Reading a nanobody interface on a Spiroplasma HMA domain

The starting design was a 125-residue nanobody that sat mainly against the strands and adjoining loops of its target, an HMA domain-containing protein from an unclassified Spiroplasma. The structures and outcomes described here all came from computation, and none was measured in an experiment.

Target sequence: MTLVKIHVPELICSSCSMAIEKRLKKIPNIEFQIGIVTRTVKITYDETLVTKEVIFQQIKKAGYDFDEIATEQL

Starting nanobody: QVQLVESGGGSVQAGGSLRLSCAASGRTISDLDMAWFRQAPGKERENVAVITDIRDKTYYAESVKGRFTISRDNAKNTVYLQMNSLKPEDTAVYYCAAFVFPKSRYPYKGGEEYWGQGTQVTVSS

Predicted complex (target, then binder):
């Protein structure tokens, strides 16, 4: 299992978090949590089932740029 | 439960410096994402700086880049905002904030936000 954490500079409101949430919910077998106060998203996934690139593409499709804070194997 | 207490605010001439402190209790700050916000009269509250729990990555508002530095001292359980080259436009109430991600994966968002009571910074011309 892998944890990835990203910073999303434009994640400033609940509608922004809803857009990201909507995209991430389409990906099976991931867990995610959104922190608006710090504009961060934490995603836990099984790297044998889904790739980090697929996850990142969904966030880009929601219209948001981001910076990768860390990726750690659990 | 996290309690946050800001200190270090005050009045300063333009071009001066101040250092704000945010002392935390209830949890170790090394496990938290921490941020500074500010709110000027007649304006919406804005994020000024973020420091992440992982890798101590920092992020700044464009208006303060190169002038402000967020940092933390885990031994003192305290987050700092060093403010240099202060401008009258930096006059605001500054708030320390912390975010704790939810323990449960349901709901997908949520968690706990903690805010200090704020400290006034006034920069005169």
């Amino acid at each position: 299992m892998t944890l990835v954490k990203i910073h999303v500079p434009e994640l400033i409101c609940s509608s922004c978090s809803m857009a990201i949430e909507k995209r991430l919910k389409k990906i099976p077998n991931i867990e995610f949590q959104i922190g608006i106060v710090t504009r961060t998203v934490k995603i836990t996934y099984d790297e044998t089932l889904v790739t980090k690139e697929v996850i990142f593409q969904q966030i880009k499709k929601a219209g948001y740029d981001f910076d990768e804070i860390a990726t750690e194997q659990l | 439960q996290v309690q946050l207490v800001e200190s270090g605010g005050g009045s300063v001439q333009a071009g001066g410096s101040l250092r704000l402190s945010c002392a935390a209790s209830g949890r170790t700050i090394s496990d938290l994402d921490m941020a500074w916000f500010r709110q000027a009269p007649g304006k919406e509250r804005e994020n000024v700086a973020v420091i992440t729990d992982i890798r101590d990555k920092t992020y700044y508002a464009e208006s303060v880049k190169g002038r402000f530095t967020i940092s933390r001292d885990n031994a003192k359980n305290t987050v700092y905002l060093q403010m240099n080259s202060l401008k009258p436009e930096d006059t605001a109430v500054y708030y320390c904030a912390a975010f704790v991600f939810p323990k449960s994966r349901y709901p997908y968002k949520g968690g706990e936000e903690y805010w200090g009571q704020g400290t006034q910074v006034t920069v005169s011309s």

Residues are numbered sequentially along each chain, without an antibody numbering scheme. Those of the target are marked as such, and all others belong to the binder.

In CDR1, Asp33 formed a salt bridge with target Lys5. CDR2 approached the same lysine and lay along target residues 67 to 70. CDR3 covered the strand running from target Glu31 to Gly35 and reached a nearby helix, while framework Phe37 rested against target Val37. Each new design was made from the best so far, called the incumbent, and was compared with it.

Arg105→Ser, in CDR3, was predicted to be tolerated. The arginine had formed a salt bridge with target Glu31, which the short, neutral serine only grazed. That ion pair apparently contributed little, as is common where water competes for charged groups. The starting design remained the incumbent.

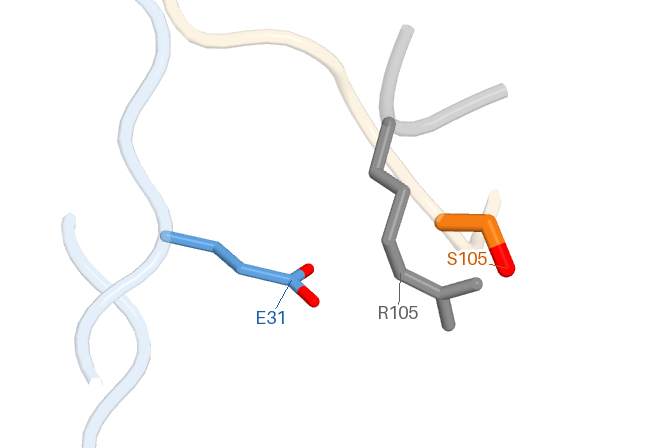
Arg105→Ser beside target Glu31, with the old binder laid onto the new pose; the old side chain is gray, the new one orange and target residues blue. The close-ups each come from a single predicted structure, whose polar contacts are dashed; the text counts only contacts that most of the models share.

With Arg55→Trp, in CDR2, predicted binding was much weaker. The arginine had rested against target Ala70, but the tryptophan design could not be placed reliably on the target. A rigid ring may fit poorly where a flexible, charged chain had lain, though there were no dependable contacts to confirm this.

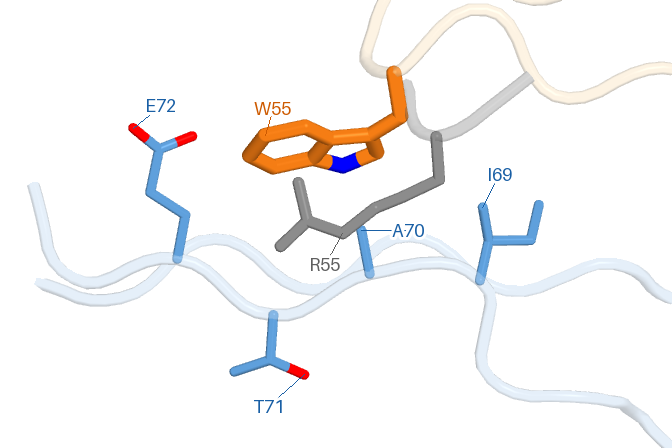
Arg55→Trp with target Ile69, Ala70, Thr71 and Glu72.

Lys57→Phe, also in CDR2, was predicted to impair binding severely. The lysine had paired with target Asp67, hydrogen bonded to the backbone of target Glu68 and leaned on target Ile69. The new binding arrangement was too uncertain to interpret, but phenylalanine can supply neither the charge nor the hydrogen bond, which suggested that this polar chemistry mattered.

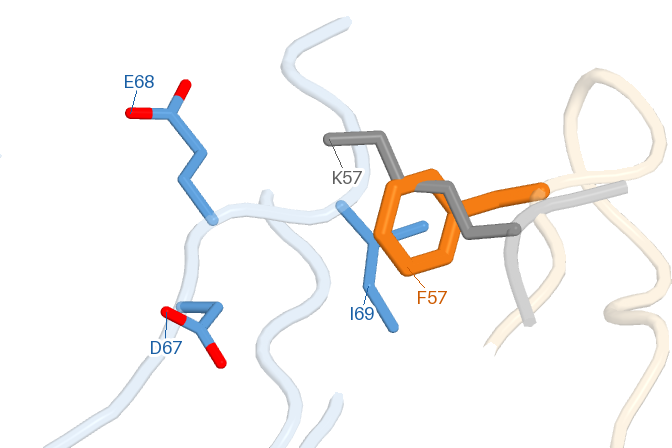
Lys57→Phe with target Asp67, Glu68 and Ile69.

Asp53→Glu left predicted binding essentially unchanged. Both acids formed a salt bridge from CDR2 to target Lys5, whose flexible side chain could presumably accommodate a partner one methylene longer. The incumbent kept its aspartate.

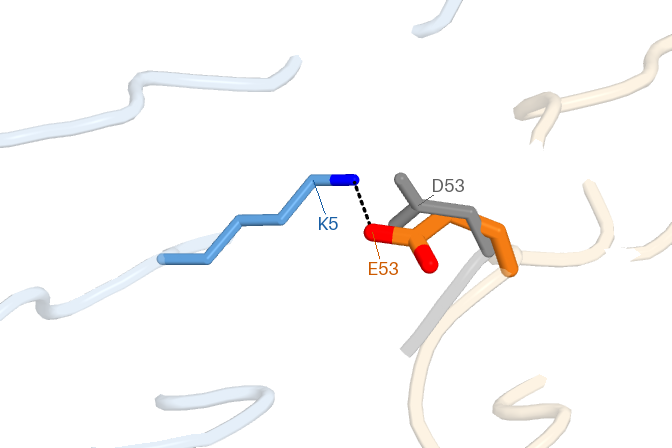
Asp53→Glu beside target Lys5.

Leu32→Phe, in CDR1, was predicted to improve binding. Neither side chain made lasting contact with the target, although Phe101 in CDR3 gained a contact with target Val41. The larger ring may have supported the binder's loops from within, but the contacts alone did not explain the gain. This design became the incumbent.

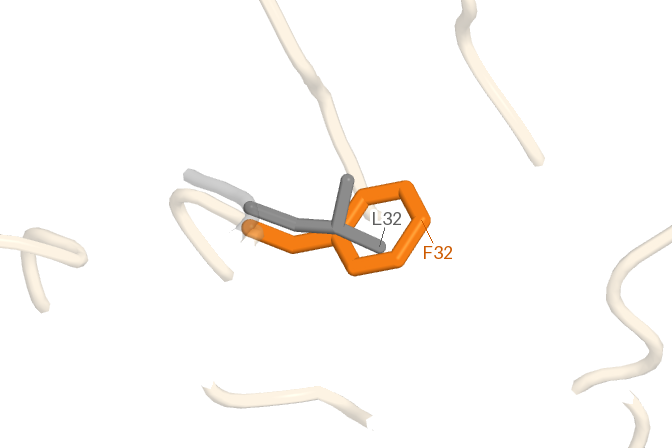
Leu32→Phe, with no target residue close enough to be drawn.

Arg105→Ser, now on the Phe32 background, was again predicted to be tolerated. This time the serine replaced the salt bridge to target Glu31 with a hydrogen bond and also touched target Gln33. A small polar residue seemed to serve about as well as a long cationic one, and the incumbent stood.

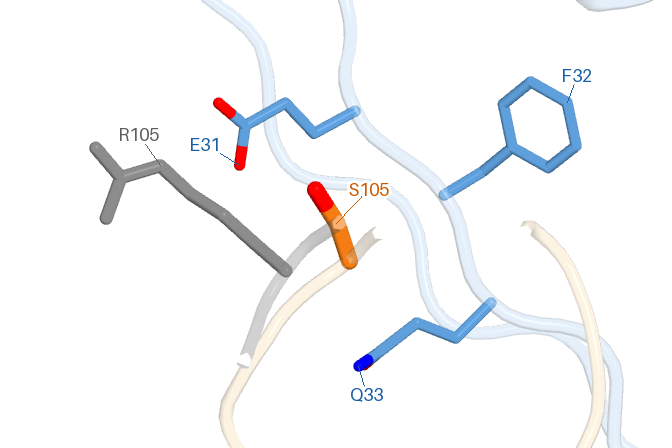
Arg105→Ser with target Glu31, Phe32 and Gln33.

Predicted binding was stronger with Phe99→Glu, in CDR3. The phenylalanine had lain against target Gly35 and Val37. Glutamate preserved those contacts and added hydrogen bonds to the backbone of target Ile36, Val37 and Thr38, as well as to the Thr38 side chain. Framework Trp115 also came against target Val37, while Phe101 lost target Val41 and Ser104 lost a backbone hydrogen bond to target Gln33.

The likely lesson was that a loop with hydrophobic side chains can still offer a polar site. Backbone NH groups that point toward one spot can cradle a carboxylate, and a phenyl ring cannot use them in that way. Glu99 joined Phe32 in the new incumbent.

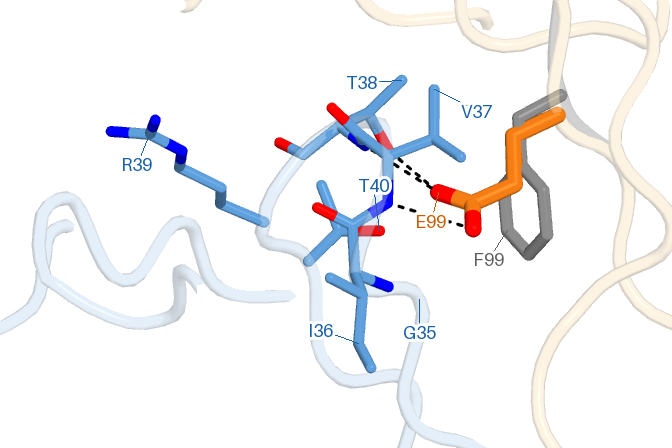
Phe99→Glu beside the target segment from Gly35 to Thr40.

Tyr59→Asn, in CDR2, was predicted to be highly damaging. The tyrosine had spanned target His7, Asp67 and Ile69 and hydrogen bonded to the aspartate. Asparagine reached only the histidine, and the neighbouring salt bridge from Lys57 to target Asp67 disappeared too. A new hydrogen bond to target His7 and a contact between Ile54 and target Lys5 evidently could not make up for the disruption of this patch.

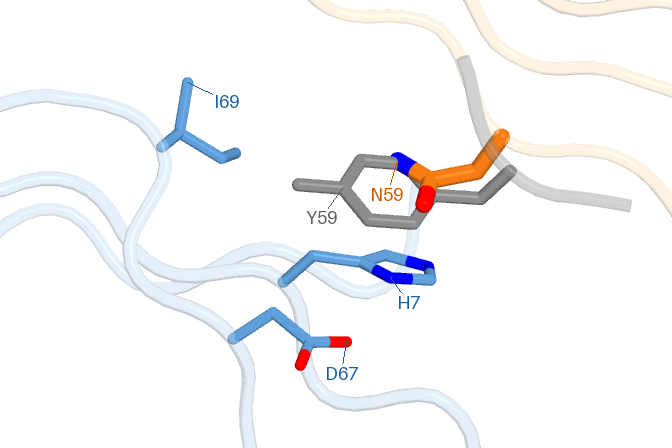
Tyr59→Asn with target His7, Asp67 and Ile69.

Arg105→Ser + Lys109→Gly, both in CDR3, was predicted to be advantageous. Ser105 gave up the salt bridge to target Glu31 and only brushed target Phe32 and Gln33. Lys109 had made marginal contact with target Gln33 and Ile34, whereas Gly109 formed backbone-to-backbone hydrogen bonds with target Phe32 and Ile34. Pro107 also joined the backbone pairing at target Phe32 and settled against target Glu31, although Asp33 lost its hydrogen bond to target Thr38.

Glycine permits close approach and unusual backbone angles, so it may have helped the loop lie along the strand edge. However, it was never tried alone, and the serine had been tried alone only on earlier backgrounds, so the gain belonged to the pair. Both entered the incumbent.

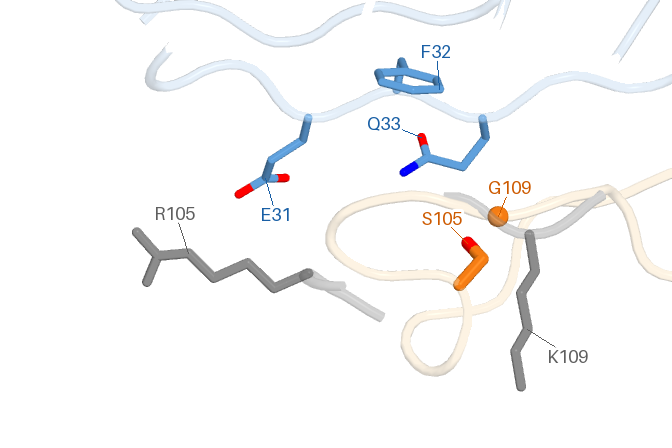
Arg105→Ser + Lys109→Gly with target Glu31, Phe32 and Gln33.

Pro107→Tyr was predicted to impair binding. The proline had touched target Glu31 and paired through its backbone with target Phe32, while the tyrosine merely skimmed target Ile34. Tyr108 lost its contacts with target Lys25 and Phe32, and Gly109 lost its hydrogen bond to the latter. The spread of these losses suggested that proline's constrained backbone had been holding the segment in shape.

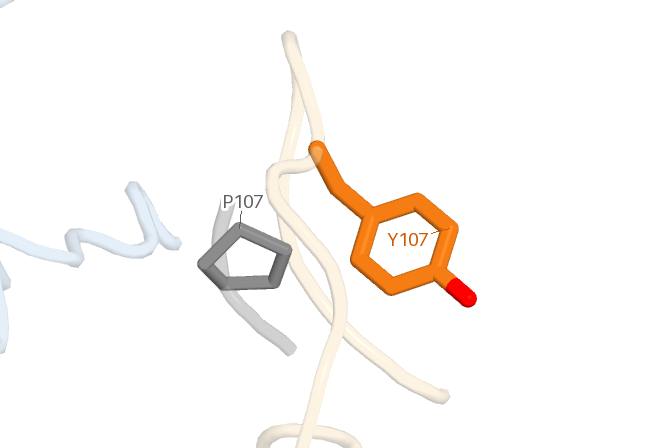
Pro107→Tyr, with the old binder laid onto the new pose and no target residue close enough to be drawn.

Gly111→Trp, further along CDR3, made predicted binding far weaker. The tryptophan pressed against target Ile34, which the glycine had hardly reached, and Asp33 regained its hydrogen bond to target Thr38. Yet Pro107 came away from target Glu31 and Phe32, and Tyr108 from target Lys25. Making room for the large ring probably displaced the loop, costing more than the added contact was worth.

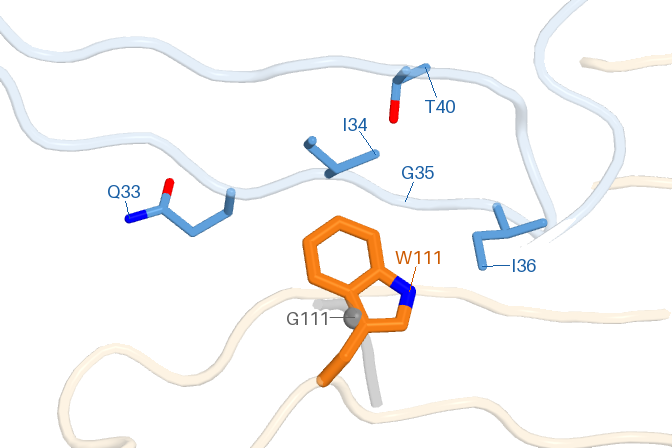
Gly111→Trp with target Gln33, Ile34, Gly35, Ile36 and Thr40.

With Phe101→Gln, predicted binding was weaker. The CDR3 ring had covered target Gln33, Ile34, Gly35 and Lys42. Glutamine kept only target Gln33 and Gly35 from that set and added a hydrogen bond to target Thr40. Other hydrogen bonds appeared, from Ser104 to target Phe32 and from Asp33 to target Thr38, but Pro107 again left the strand and Tyr108 lost target Lys25. A broad, flat side chain seemed to suit the surface around target Gly35, and perhaps also positioned the rest of the loop.

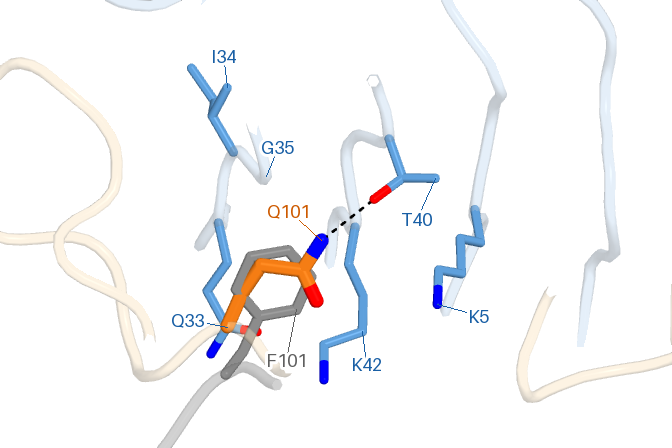
Phe101→Gln with target Lys5, Gln33, Ile34, Gly35, Thr40 and Lys42.

Asp53→Asn + Tyr108→Phe was predicted to be tolerated. Asparagine exchanged the salt bridge with target Lys5 for a hydrogen bond, and phenylalanine lay against target Lys25 and Phe32 as the tyrosine had. Elsewhere, Phe101 lost touch with target Lys42. Neither the charge at 53 nor the hydroxyl at 108 appeared essential, although opposing effects could have cancelled. Neither substitution was carried forward.

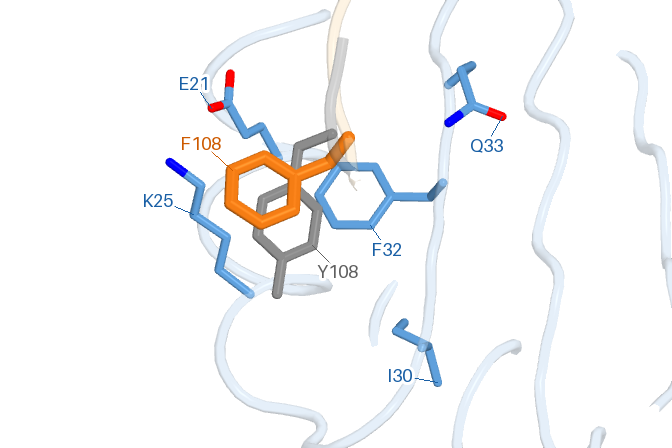
Tyr108→Phe with target Glu21, Lys25, Ile30, Phe32 and Gln33.

Asp53→Glu, repeated on the current incumbent, again made no appreciable difference to predicted binding. The salt bridge to target Lys5 persisted, so the site appeared to accept either length of acid even after the changes in CDR1 and CDR3.

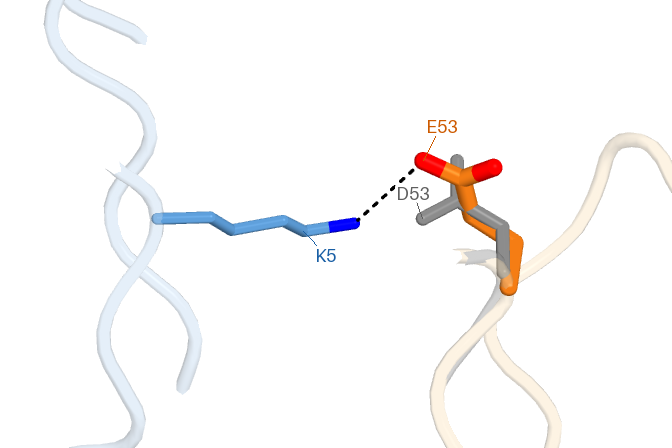
Asp53→Glu next to target Lys5.

Thr28→Ser, in CDR1, was predicted to be neutral. Neither residue had sustained contact with the target, and removing a methyl group away from the interface presumably disturbed little. The threonine stayed.

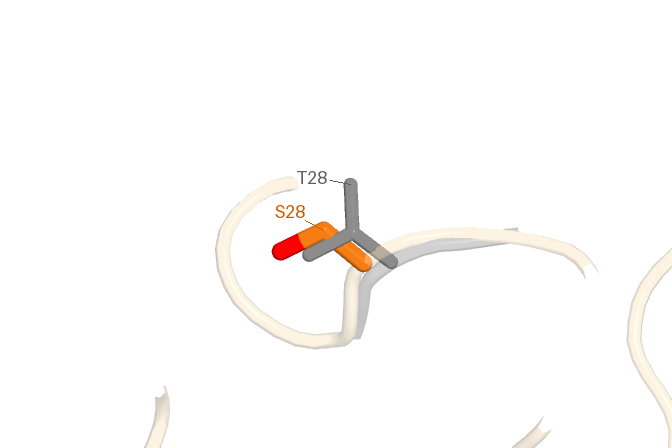
Thr28→Ser, with no target residue near enough to be shown.

Predicted binding held about steady with Gly110→Asp, and the incumbent was retained. Both residues made only glancing contact with target Ile34. This CDR3 position apparently had room for a small charged side chain but offered it no useful partner.

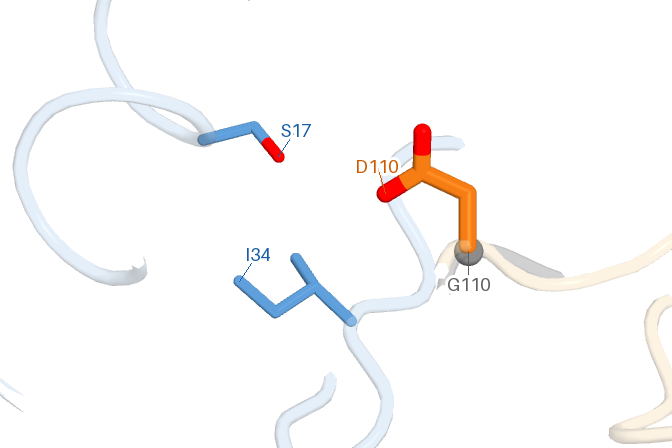
Gly110→Asp with target Ser17 and Ile34.

Lys57→Leu was predicted to be severely damaging. Leucine kept the contact with target Ile69 but could not form the salt bridge to target Asp67, and Tyr59 lost its hydrogen bond to that same aspartate. Arg55 also shifted, trading a salt bridge with target Glu72 for a hydrogen bond to the backbone of target Ile69. Together with the phenylalanine result, this suggested that hydrophobic contact was insufficient here and that the lysine's charge helped organize CDR2.

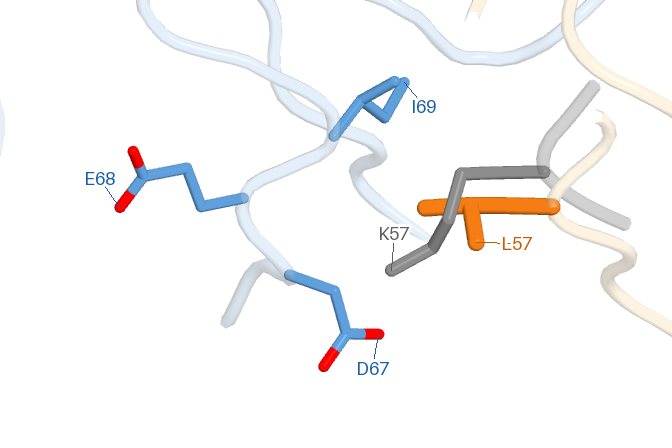
Lys57→Leu with target Asp67, Glu68 and Ile69.

Asp53→Arg gave much weaker predicted binding. The aspartate had paired with target Lys5, and the arginine design yielded no trustworthy model of the complex. Since glutamate had been tolerated, as had asparagine within a pair of substitutions, the likely problem was a bulky positive group facing the lysine, more than the loss of the negative charge.

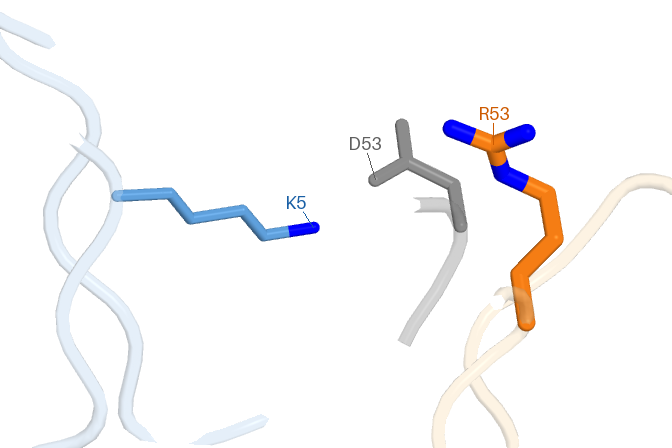
Asp53→Arg beside target Lys5.

Tyr59→Trp was predicted to impair binding greatly. Like the tyrosine, tryptophan touched target His7, Asp67 and Ile69 and hydrogen bonded to the aspartate. New contacts even appeared, linking Asn47 to target His7, Thr52 to target Lys5 and Ile54 to target Leu3. However, Lys57 lost its salt bridge to target Asp67, just as it had with asparagine at 59. Tyrosine may have had the particular size and geometry that let both binder residues engage the aspartate at once.

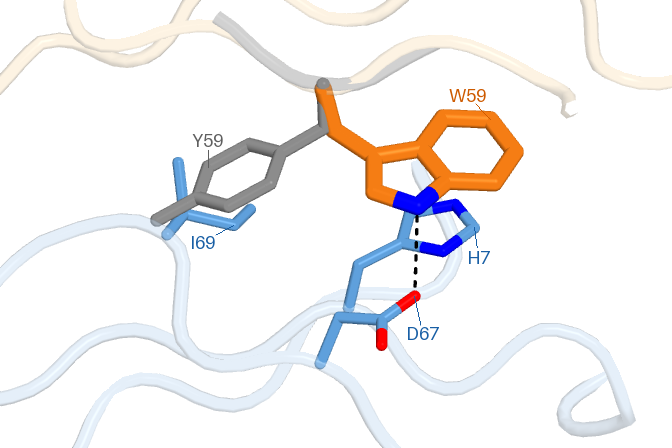
Tyr59→Trp with target His7, Asp67 and Ile69, the old binder laid onto the new pose.

The best design overall was therefore the incumbent carrying Leu32→Phe + Phe99→Glu + Arg105→Ser + Lys109→Gly. Its predicted binding was much stronger than that of the starting design, and its interface was modelled with confidence.

Final nanobody: QVQLVESGGGSVQAGGSLRLSCAASGRTISDFDMAWFRQAPGKERENVAVITDIRDKTYYAESVKGRFTISRDNAKNTVYLQMNSLKPEDTAVYYCAAEVFPKSSYPYGGGEEYWGQGTQVTVSS

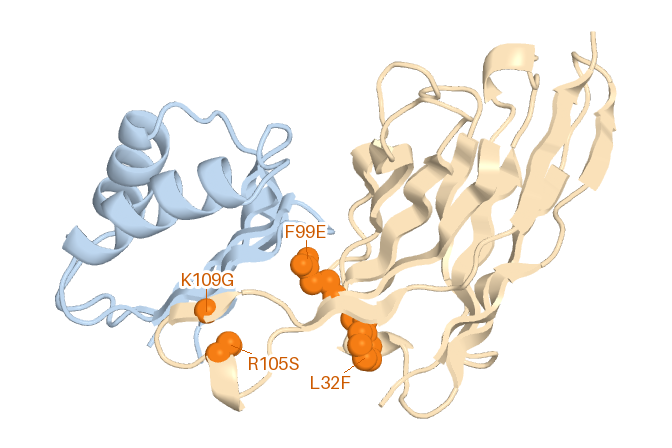
The whole final complex, with the target in pale blue, the binder in pale orange and the side chains that differ from the start as orange spheres.

Against this target, the predictions favored a CDR2 with Lys57 and Tyr59 engaging target Asp67 together, and the flexible, positive Arg55 near target Ala70 and Glu72. Target Lys5 was met by Asp33 and by an acidic or neutral polar residue at 53. In CDR3 they favored a carboxylate at 99 for the backbone of target residues 36 to 38, a phenyl ring at 101 over target Gly35, and a segment with Pro107 and Gly109, adopted alongside Ser105, that paired with the strand edge at target Phe32 and Ile34. Either tyrosine or phenylalanine seemed to serve at 108, and phenylalanine was preferred at binder position 32 despite making no steady target contact.

The predictions disfavored hydrophobic replacements for Lys57, a shorter or larger side chain in place of Tyr59, arginine at 53, glutamine at 101, and bulky aromatic rings at 55, 107 or 111. Added contacts were not predicted to help when they came at the expense of the salt bridge to target Asp67 or the backbone pairing of CDR3.